One leucine, set in a helix of a phosphopantetheine-binding protein from a Caulobacter species, was touched by all three CDR loops of the nanobody that began this design run. Every structure and binding outcome described here was computed, and none was measured.

The target: MSAQAMVKQDGGQDSVRRVLALVDAMLARKQRPAAAPDGDLREAGLSSLDTVNLMLAVEGEFDLFLPQDEMTPENFRSAEAIARLVERVA

The starting nanobody: QVQLQESGGGLVQAGGSLRLSCAASGYTSSIRLMGWYRQAPGKEREFVAAILSNGFINYADSVKGRFTISRDNAKNTVYLQMNSLKPEDTAVYYCAAISRGDYENPYWGQGTQVTVSS

Here is the predicted structure of the unmutated complex.
Amino acid sequence: MSAQAMVKQDGGQDSVRRVLALVDAMLARKQRPAAAPDGDLREAGLSSLDTVNLMLAVEGEFDLFLPQDEMTPENFRSAEAIARLVERVA
Amino acid sequence: QVQLQESGGGLVQAGGSLRLSCAASGYTSSIRLMGWYRQAPGKEREFVAAILSNGFINYADSVKGRFTISRDNAKNTVYLQMNSLKPEDTAVYYCAAISRGDYENPYWGQGTQVTVSS
């Protein structure tokens, strides 16, 4: 299995896993439980400031630039929603 | 390798206005966020306002409707227009910048004092 094939195999599942890692690090600093992949992040305890920091963390993790019109509450509702956004923009 | 220089602080009466400026220099091309935090004596530093390079803006609830953040991209400068100032707004205001991919390591300015008298 080539390194390129391993990267390709990790596509959508890798994106959700990587987003959850970012989310859970933030939740841990707030002493909150890890989030479910489809769990509402505001209900999990992320503030509007946390959401801005998460947007930046996502851009850094995935080496991308999120368009302003994609920075919406719906796109940042859950780790899965963010992962779908990443795949769409990437 | 990013330097931030705040200006515009001072003493103002309640109900008054001030405009803060923060000029960024050095390696500015990777900056994704510029913003303002403040710290009152005996309190933790708290978020005030931020603007991202794509134009997205976020404010703390306590300042919404009174403060406006804006950016002059040609000058690598952000501004904080502070209206309807209250004694509670008294603090040292710090400019912050965050580079792409490193949100946990912000650059900070030296701070500028804002004092609002009643």

Numbering runs sequentially along each chain, with no antibody scheme. That leucine was the target's Leu56, in a helical patch bordered by a loop containing Leu64 to Pro67. Each variant was compared with the parent, the best design up to that point, and every replacement was in the nanobody.

## Tryptophan at 56

Tryptophan in place of Phe56, in CDR2, was predicted to weaken binding. The phenylalanine had rested against the target's Met55 and Met71, whose flexible side chains suit an aromatic ring. The variant could not be placed reliably on the target. The larger ring may have been hard to accommodate, and phenylalanine stayed.

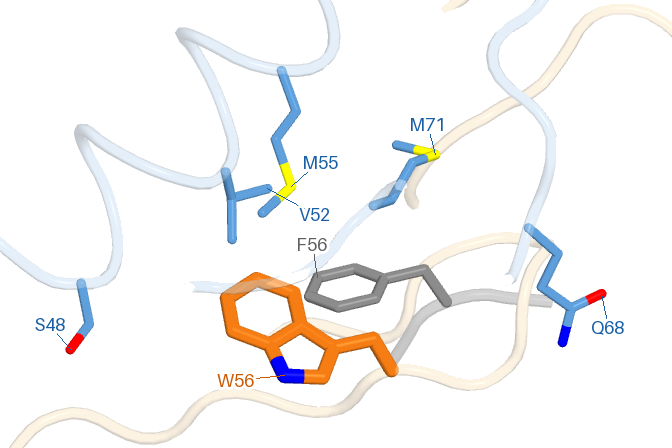
Tryptophan in place of Phe56 near the target's Val52, Met55 and Met71, with the old side chain gray, the new one orange and target residues blue. The close-ups each come from a single predicted structure, whose polar contacts are dashed; the text goes by what most predictions agree on, which may be fewer bonds.

## Aspartate at 99, histidine at 100

Aspartate in place of Ser99 and histidine in place of Arg100, both in CDR3, brought a predicted gain. Position 99 had no consistent contact before or after. Histidine gave up the arginine's salt bridge to the target's Asp63, kept the hydrogen bond to the Leu64 backbone, and settled against Glu59 and Phe65. The nanobody's Arg32 also gained a hydrogen bond to the target's Leu66 backbone.

A compact polar ring plausibly suits a spot between an acid and an aromatic residue, though neither replacement was tested alone. Both entered the parent.

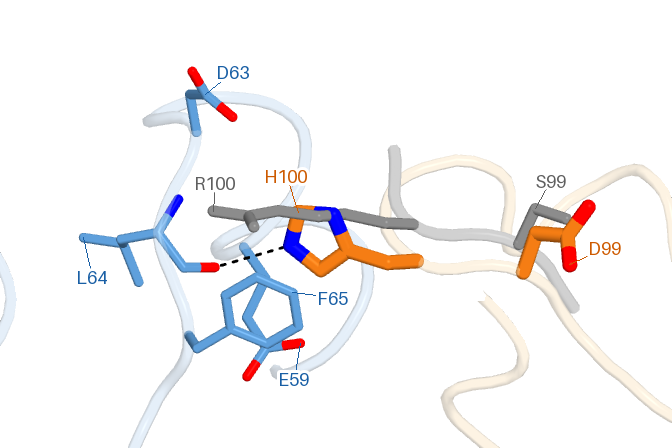
Histidine in place of Arg100 and aspartate in place of Ser99, with the target's Glu59, Asp63, Leu64 and Phe65.

## Leucine at 100

With leucine in place of His100, the predicted loss was large. No dependable binding pose emerged. Leucine could in principle lie against the target's Phe65, but its side chain cannot form hydrogen bonds, which may matter beside Glu59 and the Leu64 backbone. Histidine was retained.

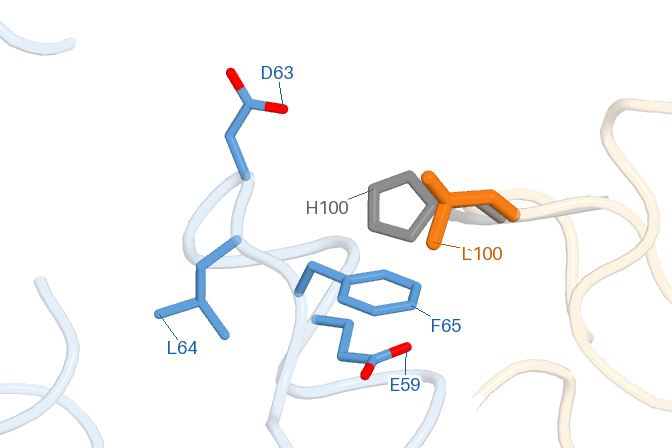
Leucine in place of His100, near the target's Glu59, Leu64 and Phe65.

## Isoleucine at 100

Isoleucine in place of His100 was predicted to impair binding severely. Again the complex was too uncertain to read, and the parent stood. Arginine and histidine had both supported a pose while these two aliphatic residues did not, suggesting that the position needs a hydrogen-bond donor.

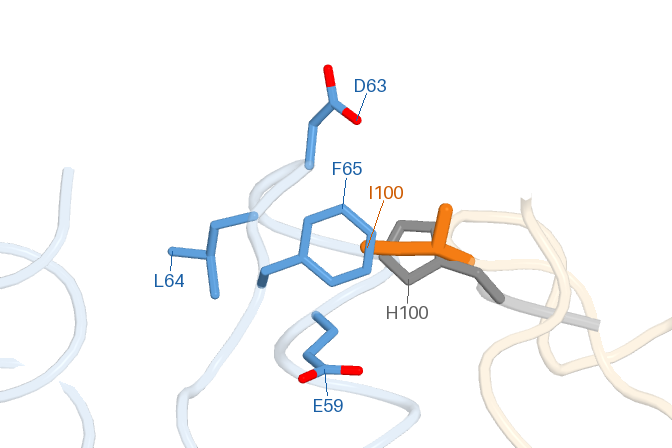
Isoleucine in place of His100, near the target's Glu59, Leu64 and Phe65.

## Proline at 98

The predicted effect of proline in place of Ile98 was strongly negative. Isoleucine had leaned on the target's Leu56, and the variant had no trustworthy pose. Proline restricts the backbone and removes its amide hydrogen, so it may have distorted the base of CDR3. It was dropped.

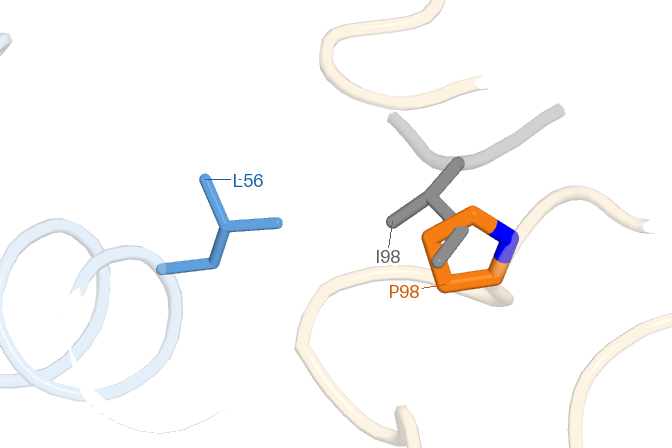
Proline in place of Ile98, beside the target's Leu56.

## Histidine at 32, glutamine at 58

Histidine in place of Arg32 in CDR1, with glutamine in place of Asn58 in CDR2, was predicted to be very harmful. The arginine had lain along the target's Leu56 and Phe65, formed a salt bridge with Glu59 and hydrogen-bonded to the Leu66 backbone. Asn58 had touched the target's Val52. With no reliable pose and two simultaneous changes, the blame could not be assigned, and neither was kept.

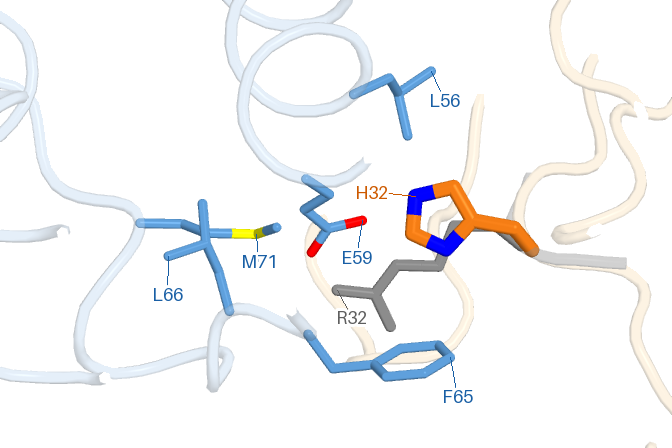
Histidine in place of Arg32, laid onto the parent's pose beside the target's Leu56, Glu59, Phe65 and Leu66.

## Leucine at 101, glutamate at 103

Leucine in place of Gly101 and glutamate in place of Tyr103 gave a large predicted loss. Gly101 had only grazed the target's Gly60, whereas Tyr103 had spread across Met26, Asn53, Leu56 and Ala57 and hydrogen-bonded to Arg29. The variant's placement was uncertain. Glutamate would be a poor cover for that mostly nonpolar surface, and leucine might crowd the CDR3 turn. Either could have been responsible, and both were discarded.

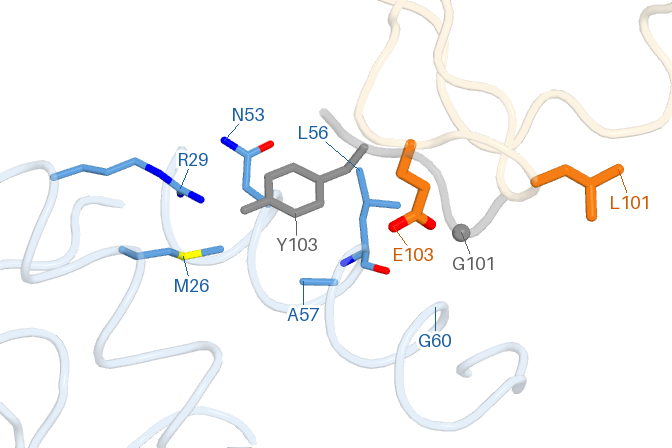
Leucine in place of Gly101 and glutamate in place of Tyr103, laid onto the parent's pose near the target's Met26, Arg29, Leu56 and Gly60.

## Valine at 58

Valine in place of Asn58 was predicted to strengthen binding. Both side chains touched the target's Val52, so the partner stayed the same while the chemistry changed. A small hydrocarbon probably matches that valine better than a polar amide does. This variant became the parent.

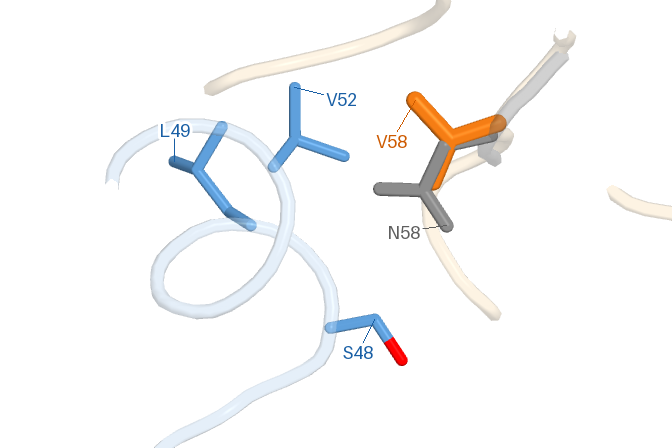
Valine in place of Asn58, near the target's Ser48, Leu49 and Val52.

## Methionine at 54

Methionine in place of Asn54, in CDR2, was predicted to weaken binding sharply. Asparagine had hydrogen-bonded to the target's Leu66 backbone and touched Gln68. Methionine lost that bond, made one to Gln68 through its own backbone, and lay against Gln68 and Met71.

The nanobody's Val58 picked up the target's Ser48, but its Phe56 lost Met71. The long side chain may have competed with the ring for that methionine. Asparagine stayed.

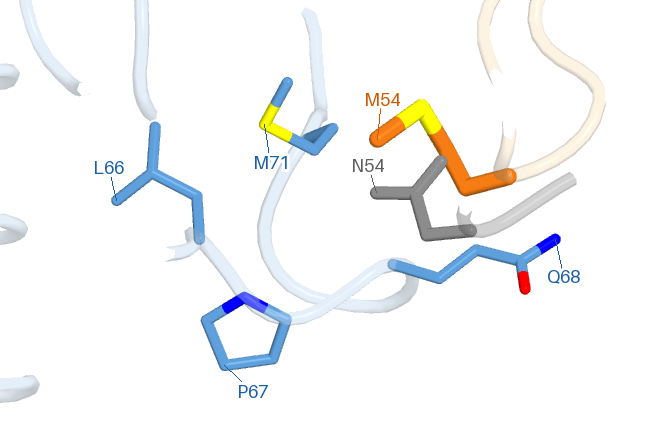
Methionine in place of Asn54, with the target's Leu66, Gln68 and Met71.

## Asparagine at 98

Asparagine in place of Ile98 was predicted to improve binding, and it joined the parent. Like isoleucine, it rested on the target's Leu56. Elsewhere, the nanobody's Leu33 reached the target's Val52, and its Val58 reached Ser48. The local contact does not explain why a polar residue did better beside a leucine, but the additions suggest a subtle reseating of the nanobody.

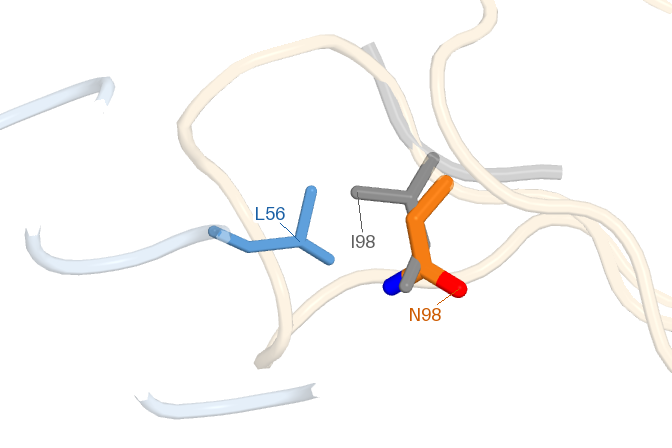
Asparagine in place of Ile98, beside the target's Leu56.

## Asparagine at 32

Asparagine in place of Arg32 was predicted to be harmless, with no clear benefit. It kept contact with the target's Leu56 and exchanged the Glu59 salt bridge for a hydrogen bond, while losing Phe65 and the Leu66 backbone. A neutral polar partner for Glu59 was apparently enough. The parent kept arginine.

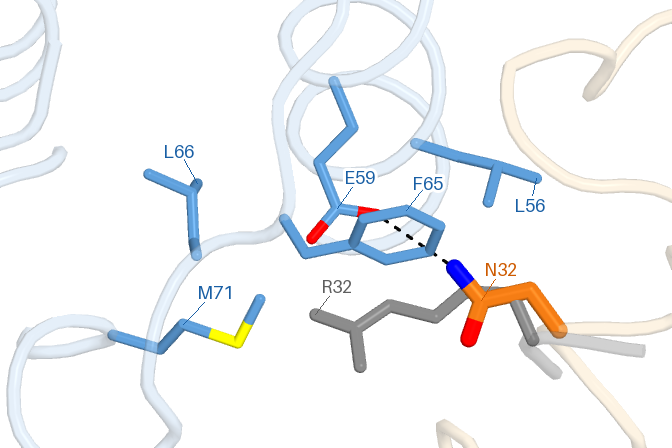
Asparagine in place of Arg32, with the target's Leu56, Glu59, Phe65 and Leu66.

## Isoleucine at 54

Isoleucine in place of Asn54 left predicted binding about the same and was not adopted. It gave up the target's Leu66 backbone and Met71, but still touched Gln68 and made a backbone hydrogen bond to it. Contact with the target's Met55 passed from the nanobody's Phe56 to its Leu52.

The bond to Leu66 therefore looked dispensable. Unlike methionine, isoleucine left Phe56 on Met71, which may account for their different outcomes.

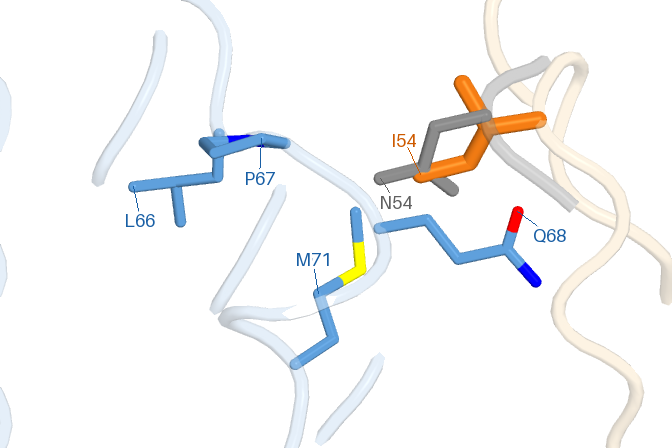
Isoleucine in place of Asn54, with the target's Leu66, Gln68 and Met71.

## Arginine at 56

Arginine in place of Phe56 produced a steep predicted loss. It still lay against the target's Met55 and Met71 and added a hydrogen bond to the Met71 backbone. However, it lost the target's Val52, and the nanobody's Asn54 lost Met71. The new bond probably could not repay the cost of putting a charge on a greasy patch. Phenylalanine remained.

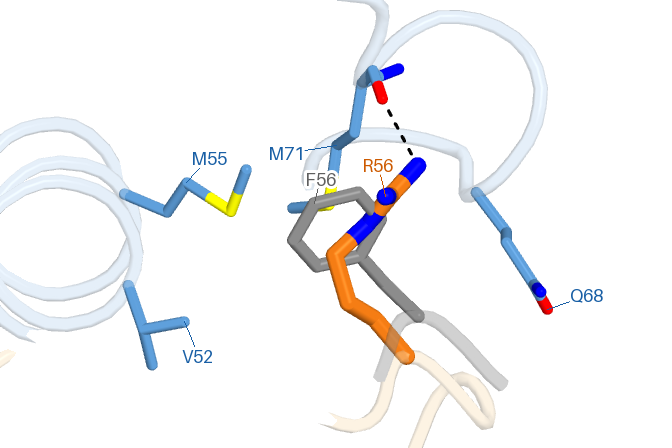
Arginine in place of Phe56, with the target's Val52, Met55 and Met71.

## Isoleucine at 101

For isoleucine in place of Gly101, the predicted effect was strongly negative. Glycine had only brushed the target's Leu56 and Gly60, and isoleucine found no lasting contact. The damage appeared in its CDR3 neighbours: Asn98 left the target's Leu56, His100 lost its hydrogen bond to Leu64, and Tyr103 lost its bond to Arg29. Glycine, which was kept, probably allows a loop shape that bulky residues disturb.

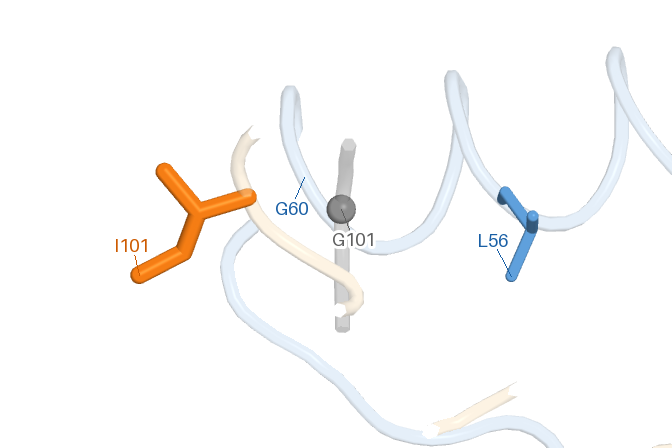
Isoleucine in place of Gly101, near the target's Leu56 and Gly60.

## Phenylalanine at 32, methionine at 52

Phenylalanine in place of Arg32, with methionine in place of Leu52 in CDR2, was predicted to impair binding greatly. The ring held only the target's Phe65, abandoning Leu56, Glu59 and Leu66. Methionine kept the leucine's contact with the target's Met71 and added Met55. Losing a polar partner for Glu59 is a plausible cause, but the replacements were not separated. Neither was carried forward.

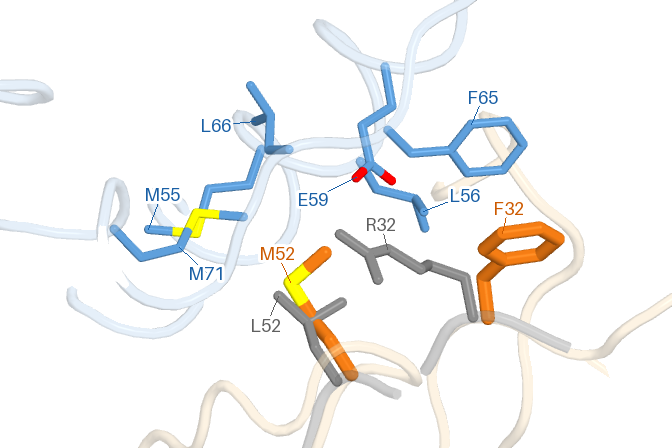
Phenylalanine in place of Arg32 and methionine in place of Leu52, with the target's Met55, Glu59, Phe65 and Met71.

## Valine at 52

A predicted gain followed from valine in place of the nanobody's Leu52. The shorter side chain touched the target's Met55 instead of Met71. Meanwhile the nanobody's Asn54 lost Met71 and its Phe56 lost Met55. Those losses do not explain an improvement, although a smaller residue may have eased crowding around the two methionines. Valine entered the parent.

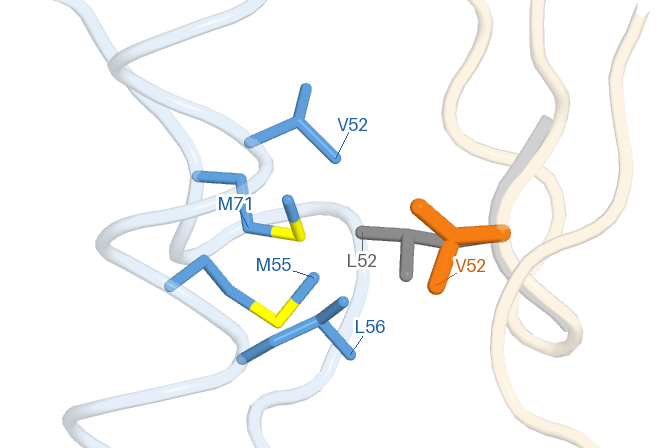
Valine in place of Leu52, with the target's Val52, Met55, Leu56 and Met71.

## Tyrosine at 54, asparagine at 56

Tyrosine in place of Asn54 and asparagine in place of Phe56 were together predicted to be very harmful, and were set aside. Tyrosine lost the bond to the target's Leu66 and hardly reached Gln68. The new asparagine hydrogen-bonded to the Met71 backbone, but lacked the ring's packing against the target's Val52 and Met71. The nanobody's Tyr37 also left Leu49, and its Gly55 lost a backbone bond to Gln68, suggesting a wider loosening.

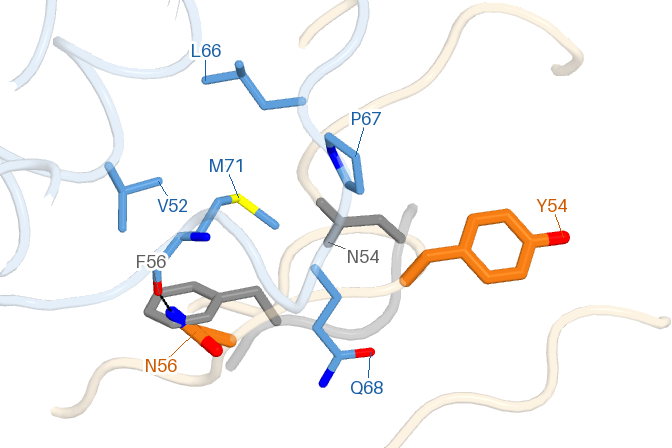
Tyrosine in place of Asn54 and asparagine in place of Phe56, with the target's Val52, Leu66, Gln68 and Met71.

## Leucine at 54, asparagine at 56

Leucine in place of Asn54, paired with asparagine in place of Phe56, gave a large predicted loss. Leucine touched the target's Gln68, both new residues hydrogen-bonded to it, and the ring's packing was gone. The nanobody's Tyr37 and Gly55 lost the same contacts as before, and its Glu104 stopped packing against the target's Arg29. Removing Phe56 is the likely common cause in these two variants, though asparagine was never tested alone. The parent was unchanged.

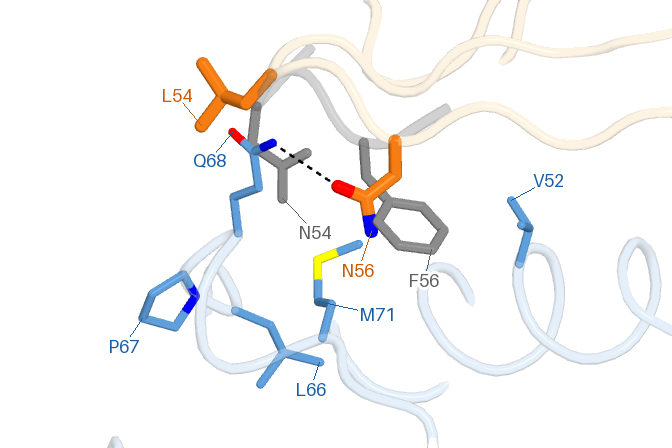
Leucine in place of Asn54 and asparagine in place of Phe56, with the target's Val52, Leu66, Gln68 and Met71.

## What the target wants

The best design carried Val52, Val58, Asn98, Asp99 and His100. It was predicted to bind far better than the starting nanobody, with a confidently modelled interface.

Its sequence: QVQLQESGGGLVQAGGSLRLSCAASGYTSSIRLMGWYRQAPGKEREFVAAIVSNGFIVYADSVKGRFTISRDNAKNTVYLQMNSLKPEDTAVYYCAANDHGDYENPYWGQGTQVTVSS

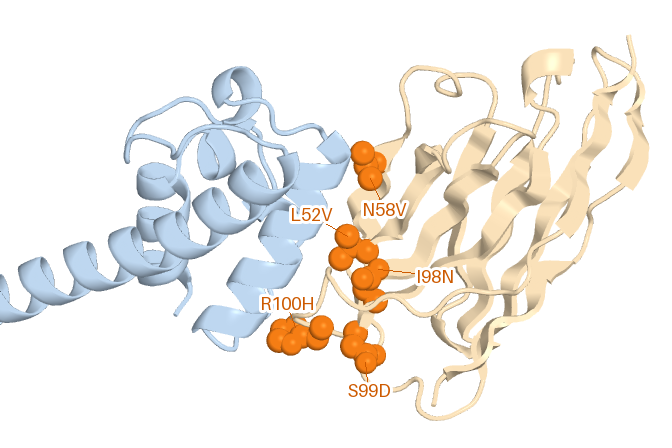
The final complex, with the target pale blue, the nanobody pale orange and the side chains that differ from the start as orange spheres.

The predictions favor nonpolar cover for the target's Val52, Met55 and Met71, supplied by phenylalanine at nanobody position 56 and small valines at 52 and 58. The target's Leu56 was surrounded by the nanobody's Arg32, Leu33, Asn98 and Tyr103. At the edges, framework residues Tyr37 and Phe47 covered the target's Leu49, while Tyr103 and Glu104 engaged its Arg29.

Around the target's Glu59 and the adjoining loop backbone, the predictions favor hydrogen-bond donors: histidine at nanobody position 100, and arginine or asparagine at 32. Position 54 accepted asparagine or isoleucine, and 101 seemed to need glycine.

The nanobody replacements to avoid, on the same computed evidence, are aliphatic residues at 100, bulk at 101, proline at 98, methionine at 54, and a larger or polar substitute for Phe56, even one that adds a hydrogen bond.